The starting design was a 63-residue minibinder that laid its second and third helices against a bacterial enzyme, UDP-4-amino-4,6-dideoxy-N-acetyl-beta-L-altrosamine transaminase. Every structure and binding effect described here was computed, and none was measured.

Target sequence: MPYGRQWVDDDDVAAVTAALRSDRLTQGPCVEEFEDALAQRCGAAQAVAVCNGTAALHLACLAAGIGPGDEVVTSPLTFAASANCALYAGAEARFADVRPDTGCMDAADLASRVTERTRAVVPVHYAGHPCDTDRIAEVARRAGAVVIEDACHALGAEHLGRSVGSCEHADMTVFSFHPVKHVTTGEGGAVLTNDDALAERLRTLRHHGIVADPARQRFRGEEDGGWYYEVGELGHNFRITDLQCALGTSQLRKLDAWVARRREIKAAYDEAFAGLPGVDVPAETPGAISSWHLYPLRVPAERRRAVYDGLHARGILVQVHYVPVHLMPVYRDRYGHGPGDFPAAEAYYAREISLPMFPALTDAQVARVVDAVTEMVGGAR

Starting design: MTRVERIVAMILEEQGDNFDPPRMFGRAVTIISENPDITVEQGEELVQKMYEAIKRRAAELAS

The two are predicted to dock like this:
């Protein structure tokens, strides 16, 4: 099976090779070209590319002015970075429980969790399925909080006729371009926004807090020449390279075809597994078009370990997404969390196995996964 | 073995029985980006050799 058409191809090689020959490997035109292509694809005003998704979440909190005394509410059913970004900014992490069908943040539970200290909400588009962002944004607005979408799974998803990343119901949206994501830069992330002031602050913080534009400088004098810059606030070294962005731009042109293939695989799995006793296929709610980064199958909780081990024994290397963040020692010790605190997230986790889901899966490989899962779960073969 | 050939072999070994071309190619791009002593010529060679190794392994798995 030729791989290069679907994941890595001649266009990717050509784009990286051209960037290598260009004499500009950092802070060059490939970064801006990728940012412009990403903003255009998602329907946002601005995109700010950074070195990874964790850096993107961290910078989004800083750009929003999150700091000591503030609370950030996120999902416990996520990778730890969604919560850790609050702690990196010097704020406190809080959690809202999830919908039992999608694993996405429950807007009604969020409404019960916000306080006078809540300054950001970080909804996680679990598995590539968008949250109810219109409802979450209404809760956040009433609390005086910004919305930072954690869309690391959800490039190419849509909600209510808008692309994830349009920021229709968010102040900022975060993507990851890690190798396993829909589009890769090798390593990378981005923050999208419709607020030019946020975008300017993100670009400044991405690069040490450096202010090189004379119009923004406070202390420039007559003797200060072309070398002069100021550090206006403490930033980071979270730059992405031109080489990584050249790959990202090439990869982004293939996004729609790859999401279409992921949705074909989703449909094949649903057809096979819908109606198996005690099994739930991943939900897709009205108004949502998931990009299906994951296929999170829910099996009976008492069989989850045996199904996991049995699939691994057959060479089908499934994963679990996620051990809930509130049960991690750092969050137990800091906030006194324990079992029972977020029962819907805990129940989802207890049943969840992420099946193979990527565009390069052949129909034969899909059929092999279907046969193995059907045998392990129901004894139906 | 050249430096480039060692890098390709290392990336292939990291995969073990797992086959993930975006991870393999992205790893090569990241290594070039993080190592300023890699020349343009070595970077081009690494990109090309990694792509050929990915294609060869993909063809083997398809049989």
């Amino acid at each position: 099976m030729p791989y290069g058409r679907q994941w890595v191809d001649d266009d990717d090689v050509a784009a990286v090779t051209a960037a290598l020959r260009s004499d500009r490997l950092t802070q060059g035109p490939c970064v801006e070209e990728f940012e412009d292509a990403l903003a255009q694809r998602c329907g946002a005003a601005q995109a700010v590319a950074v070195c990874n998704g964790t850096a993107a979440l961290h910078l989004a909190c800083l750009a929003a002015g999150i700091g000591p005394g503030d609370e950030v509410v996120t999902s416990p059913l996520t990778f730890a970075a969604s919560a850790n970004c609050a702690l990196y900014a010097g704020a406190e992490a809080r959690f809202a429980d999830v919908r039992p069908d999608t694993g996405c943040m429950d807007a009604a539970d969020l409404a019960s969790r916000v306080t006078e200290r809540t300054r950001a909400v970080v909804p996680v588009h679990y598995a590539g399925h968008p949250c109810d962002t219109d409802r979450i944004a209404e809760v956040a607005r009433r609390a005086g909080a910004v919305v930072i979408e954690d869309a690391c799974h959800a490039l190419g998803a849509e909600h209510l006729g808008r692309s994830v990343g349009s920021c229709e119901h968010a102040d900022m949206t975060v993507f990851s371009f890690h190798p396993v994501k829909h589009v890769t830069t090798g390593e990378g992330g981005a923050v999208l926004t419709n607020d030019d002031a946020l975008a300017e602050r993100l670009r400044t913080l991405r690069h040490h807090g450096i202010v090189a534009d004379p119009a923004r400088q406070r202390f420039r004098g007559e003797e200060d020449g072309g070398w002069y810059y100021e550090v206006g606030e403490l930033g980071h070294n979270f730059r992405i390279t031109d080489l990584q962005c050249a790959l990202g731009t090439s990869q982004l042109r293939k996004l729609d075809a790859w999401v279409a293939r992921r949705r074909e695989i989703k449909a094949a799995y649903d057809e096979a597994f819908a109606g198996l006793p005690g099994v739930d296929v991943p939900a897709e709610t009205p108004g949502a078009i998931s990009s299906w980064h994951l296929y999170p199958l829910r099996v009976p909780a008492e069989r989850r370990r045996a199904v996991y081990d049995g699939l691994h024994a057959r060479g089908i290397l499934v994963q679990v997404h996620y051990v809930p963040v509130h049960l991690m020692p750092v969050y137990r010790d800091r906030y006194g969390h324990g079992p029972g605190d977020f029962p819907a997230a805990e129940a989802y986790y207890a049943r969840e196995i992420s099946l193979p889901m990527f565009p390069a899966l052949t129909d034969a490989q899909v059929a092999r996964v279907v046969d193995a899962v059907t045998e392990m779960v129901g004894g139906a073969r | 073995m050249t430096r480039v050939e060692r890098i390709v072999a290392m990336i292939l070994e990291e995969q073990g029985d797992n086959f993930d071309p975006p991870r393999m190619f992205g790893r090569a791009v990241t290594i070039i980006s993080e190592n300023p002593d890699i020349t343009v010529e070595q970077g081009e060679e690494l990109v090309q050799k990694m792509y050929e190794a990915i294609k060869r392994r993909a063809a083997e798995l398809a049989s």

On the binder's second helix, F25, V29 and I32 covered a largely hydrophobic patch including the target's V8, V13, V16, L243 and L247. Binder P22, R23 and S33 met target W7, P179 and T241, respectively. The third helix brought E44, V47 and Y51 against the target's stretch from V8 to R21.

The first step was E44D. The binder's glutamate had packed against target T17 and R21, forming a salt bridge with the arginine. Predicted affinity after E44D stood far below that of the starting design, which remained the running best. The variant could not be placed with confidence. Aspartate keeps the charge but is one carbon shorter, so it may have failed to reach R21.

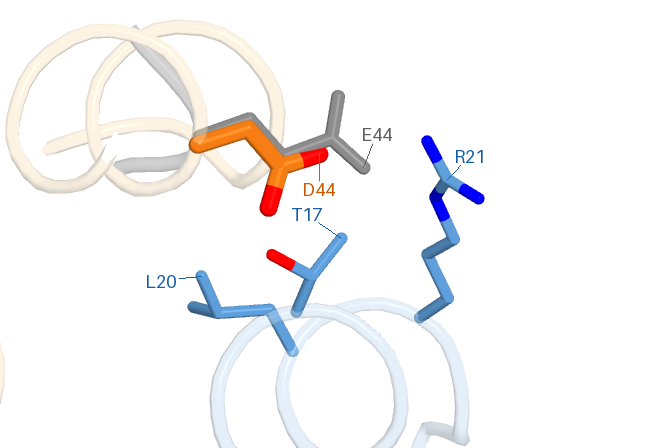
E44D overlaid on the earlier pose near target T17, L20 and R21, with the old side chain gray, the new one orange and target residues blue. Each close-up shows one of several predicted models, with close polar atoms joined by dashes; only those that persist from model to model count as bonds in the text.

The second step combined P21K and F25L. Binder P21 had only grazed target V8, while F25 had rested on V8, V13, V16 and L247. The variant's affinity was estimated to be much lower than that of the running best. No reliable binding arrangement emerged. Losing the ring was a plausible cause, but this pair could not separate it from losing the rigid proline.

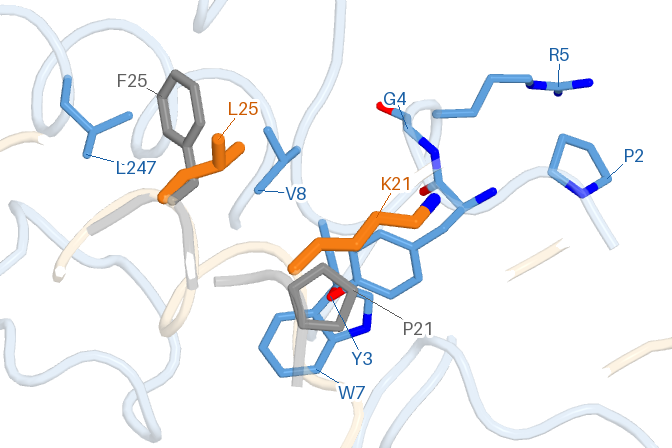
P21K and F25L overlaid on the earlier pose, with target residues including R5, W7, V8 and L247.

Next came V29T, at a valine that had nestled against target V16, L243 and Q244. The predicted effect on binding was negative, and the variant's position was uncertain. Threonine resembles valine in shape but swaps a methyl for a hydroxyl, which was probably costly to bury in mostly nonpolar surroundings.

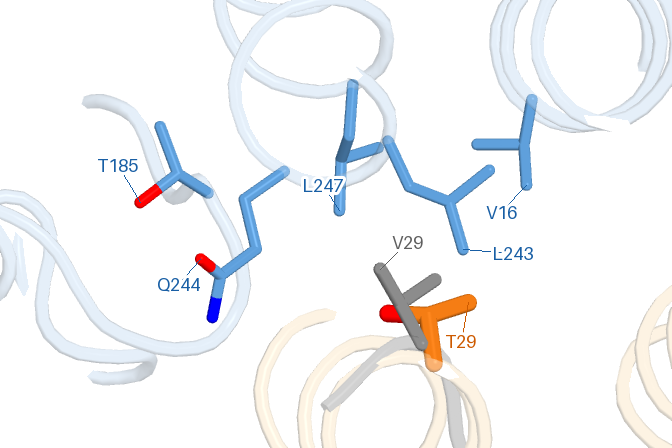
V29T overlaid on the earlier pose, with target V16, L243, Q244 and L247.

The fourth step, F25M, replaced the ring lying on target V8, V13, V16 and L247. Taken on its own, it appeared to disfavor binding strongly in the prediction, and no dependable pose was found. Methionine is hydrophobic too, but its slim, flexible chain probably could not fill the space of a broad ring.

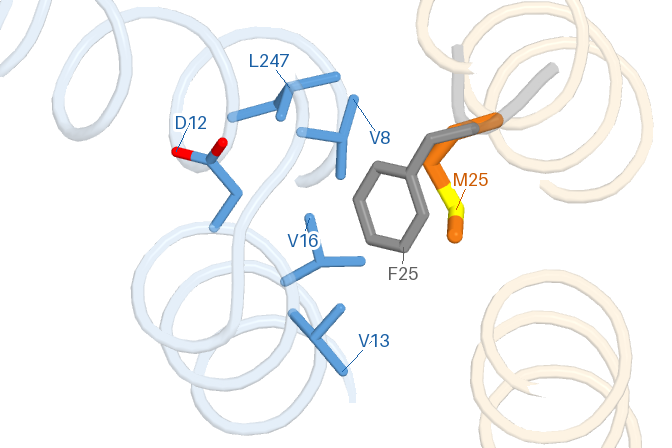
F25M with target V8, D12, V13, V16 and L247.

The fifth step was D20N, in a binder loop where the aspartate had brushed target V180. Computed affinity after D20N stood above that of the running best, and the change was carried forward. The asparagine made only glancing contact with target W7, P179 and V180. Removing a charge beside these nonpolar residues may have helped, though such faint contacts did not establish a reason.

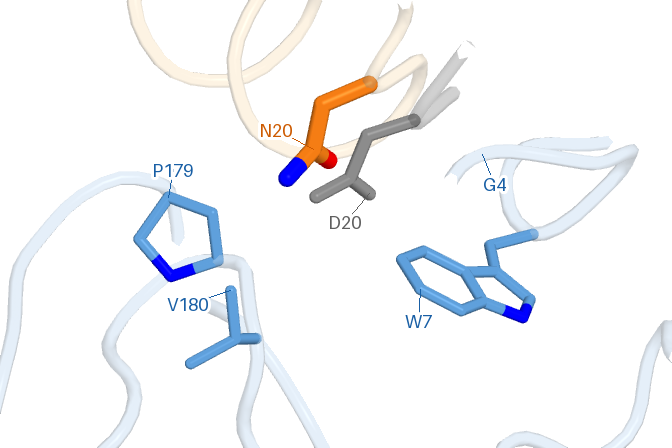
D20N with target G4, W7, P179 and V180.

G26A added a methyl group where the binder's glycine had scarcely met target G186. The variant's affinity was estimated to be far lower than that of the running best, and its placement was unreliable. Alanine usually suits a helix, so the likely trouble was a lack of room against the target's loop.

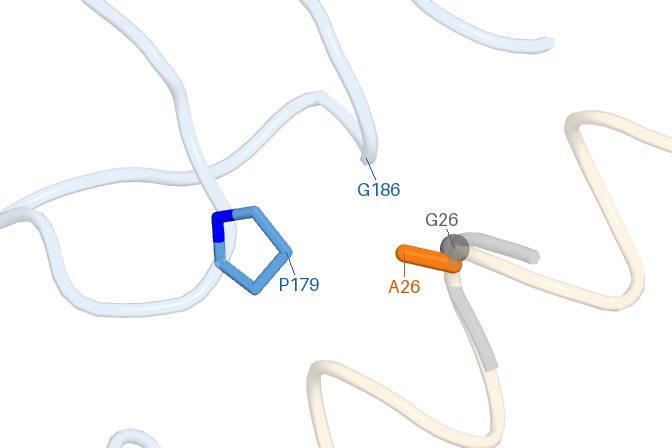
G26A with target P179 and G186.

G43A made the same substitution in the binder's third helix, where the glycine had lightly touched target L20. The modelled effect on binding was negative. The alanine did pack against that leucine, so the contacts left the loss unexplained. An added contact did not guarantee a better prediction.

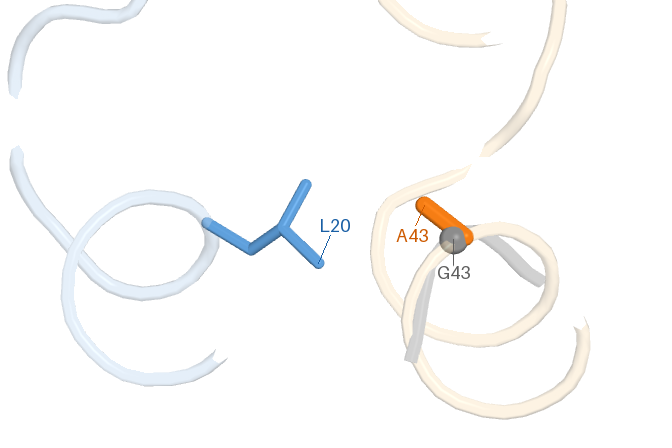
G43A with target L20.

The eighth step, E44L, replaced the glutamate that lay against target T17 and paired with R21. Taken on its own, it was predicted to disfavor binding. Leucine packed on target T17, L20 and R21 but could form no salt bridge, and elsewhere binder T30 lost its hydrogen bond to target Q244. The extra nonpolar contact apparently did not repay these losses.

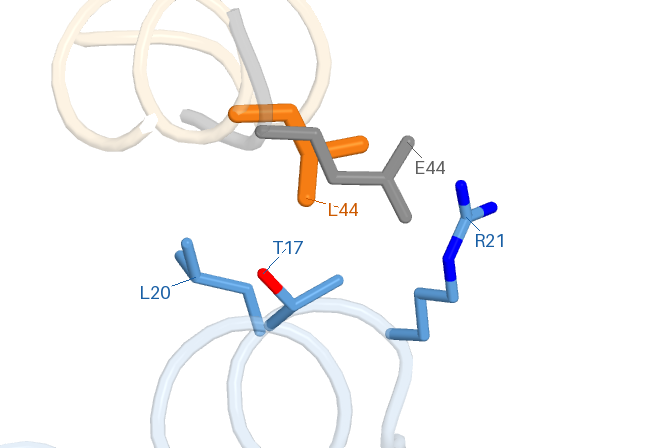
E44L with target T17, L20 and R21.

The ninth step made F25L alone. In the running best, the phenylalanine contacted target V8, V13 and L247. Predicted affinity after F25L stood below that of the running best. Leucine retained only V8, suggesting, as methionine had, that spanning this patch took the breadth of the ring.

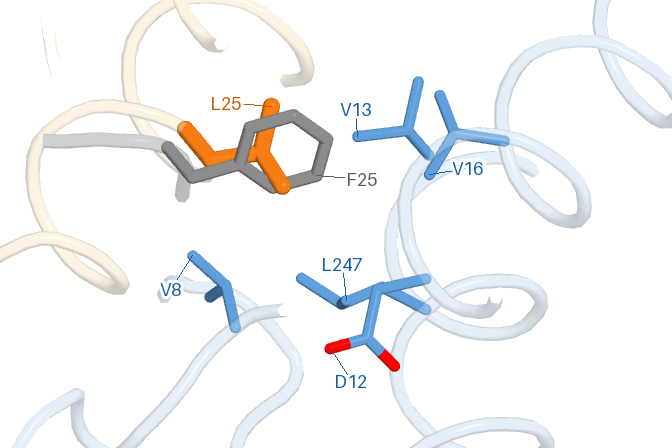
F25L with target V8, D12, V13, V16 and L247.

Y51R and A58N came together in the tenth step. The binder's tyrosine had packed along target V8, D9, D10 and V13, with hydrogen bonds to the backbone and side chain of D10, while A58 had just reached target Q6. The variant's affinity was estimated to be much lower than that of the running best, with no trustworthy pose. Arginine could in principle pair with the aspartates but might replace the ring's packing poorly. Neither change could be blamed individually.

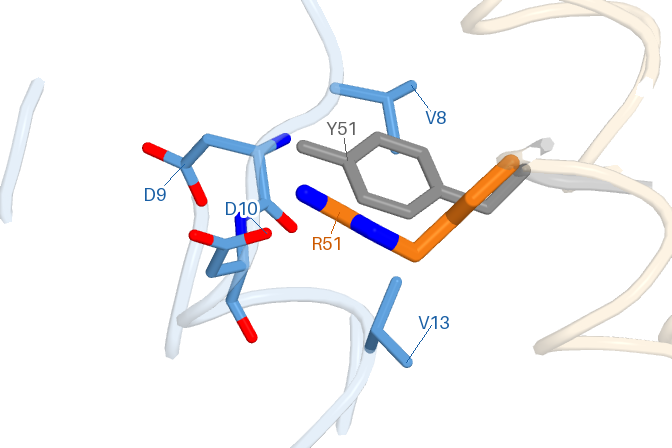
Y51R overlaid on the earlier pose, with target V8, D9, D10 and V13.

E44Q exchanged the binder's acid, which had contacted target T17 and bridged to R21, for an amide. The predicted effect on binding was strongly negative, and the variant had no well-defined position. Glutamine keeps the length without the charge, whereas aspartate had kept the charge without the length, so the site seemed to need both. Leucine's added packing may explain its smaller loss.

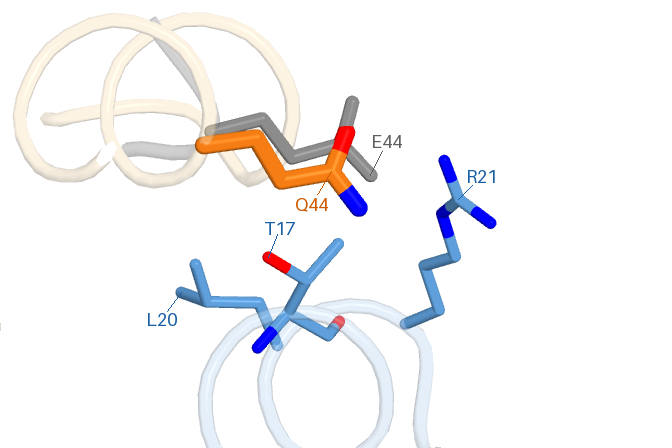
E44Q overlaid on the earlier pose, with target T17, L20 and R21.

The twelfth step, Y51N, replaced the tyrosine that covered target V8, D9, D10 and V13 and hydrogen-bonded to D10. Taken on its own, it appeared to disfavor binding heavily in the model. Asparagine touched only V13, and binder V47 lost its contact with that residue. Binder K55 gained a salt bridge to target D10, but this apparently could not replace the ring's packing and hydrogen bonds.

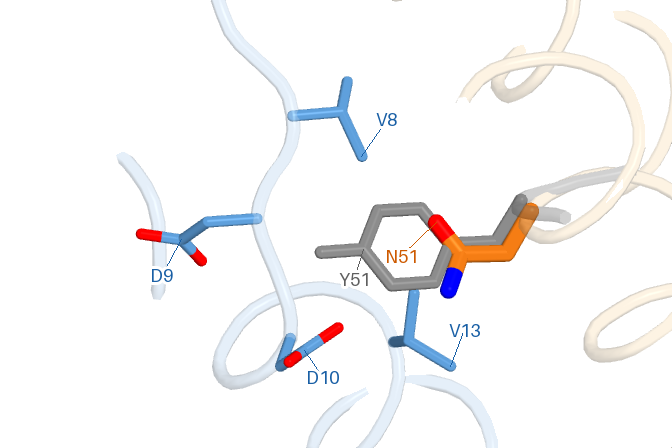
Y51N with target V8, D9, D10 and V13.

The next step paired F19M with Q48R. Binder F19 had skimmed target Y3 and G4, and Q48 had skimmed V13. Computed affinity after these changes stood far below that of the running best, and the variant's placement was in doubt. The faint original contacts did not explain so large a loss, and neither change was tested separately.

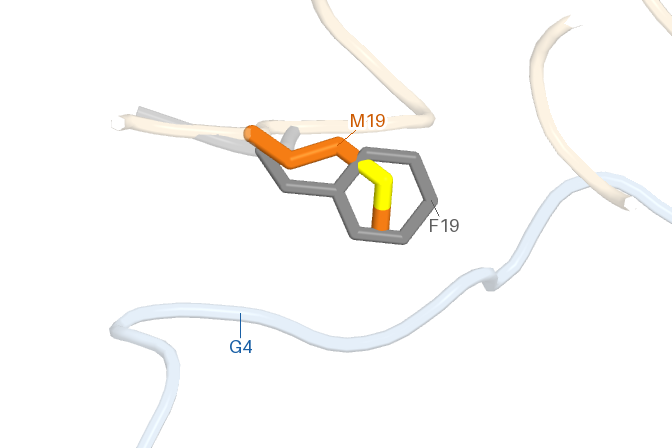
F19M with target G4.

The fourteenth step was T30N, where the binder's threonine had hydrogen-bonded to target Q244. The variant's affinity was estimated to be much higher than that of the running best, and T30N was kept alongside D20N. Asparagine preserved the bond to Q244, packed on target G186 and added a hydrogen bond to the backbone of E187. Its amide extends farther than threonine's hydroxyl and can both donate and accept, which probably let it link the target's helix and loop.

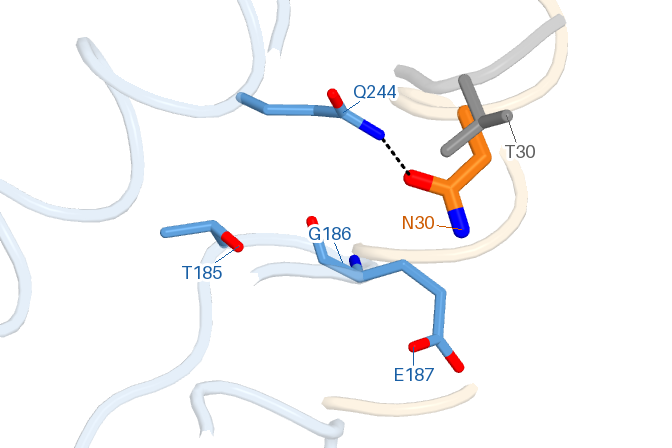
T30N with target T185, G186, E187 and Q244.

S33R replaced a binder serine that had packed against target T241 and hydrogen-bonded to it. The computed effect on binding was sharply negative, and no convincing pose resulted. Although the acidic target residue E187 lay nearby, arginine was probably too bulky for this close approach and unable to reproduce the serine's bond.

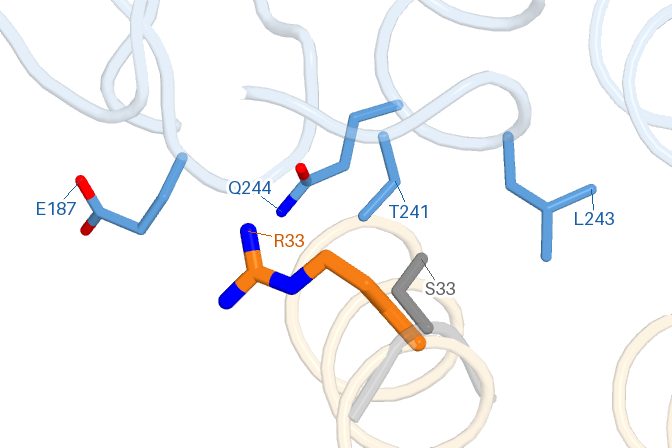
S33R overlaid on the earlier pose, with target E187, T241, L243 and Q244.

The sixteenth step joined P22A and Y51W. Binder P22 had rested on target W7 and P179, while Y51 had covered V8, D9, D10 and V13 and hydrogen-bonded to D10. Taken together, the changes were predicted to favor binding, and both were kept. A22 packed on target Q6 and formed a backbone-to-backbone hydrogen bond with it, perhaps using the amide hydrogen that proline lacks. W51 retained the tyrosine's packing partners and a hydrogen bond to D10, though not the one to its backbone.

Elsewhere, binder F19 gained contact with target R5, and N20 a hydrogen bond to Q6. Binder F25, E44 and V47 lost contact with target D12, T17 and V13, respectively. The gain belonged to the pair, since neither change was made alone.

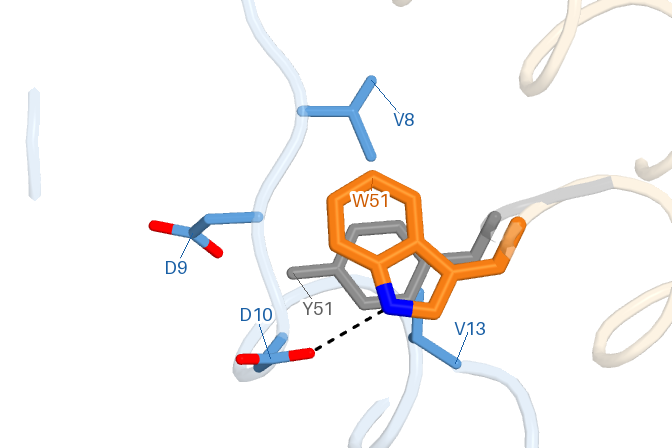
Y51W with target V8, D9, D10 and V13.

The best design overall therefore carried D20N, P22A, T30N and Y51W. Its interface was modelled with confidence, and its predicted binding was far better than that of the starting design.

Final design: MTRVERIVAMILEEQGDNFNPARMFGRAVNIISENPDITVEQGEELVQKMWEAIKRRAAELAS

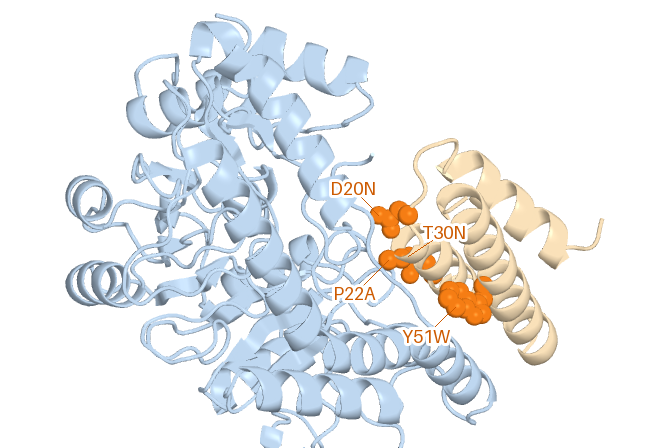
The whole final complex, with the target pale blue, the binder pale orange and the side chains that differ from the start as orange spheres.

For this target, the predictions favored a nonpolar center on the binder: phenylalanine at 25 across target V8, V13, V16 and L247, and valine at 29, with the untested I32 alongside on target L243. Binder position 51 suited a large aromatic residue able to hydrogen-bond to target D10. Around this center, they favored glutamate at 44 for target R21, asparagine at 30 for target Q244 and the G186–E187 backbone, and a small serine at 33 for target T241. Near target R5 and Q6, they favored neutral asparagine at binder position 20 and alanine at 22, the latter supported only together with W51.

The predictions argued against replacing the rings at binder positions 25 and 51 with nonaromatic side chains, putting a hydroxyl at 29, shortening or neutralizing E44, placing arginine at 33, and enlarging the glycines at 43 and especially 26.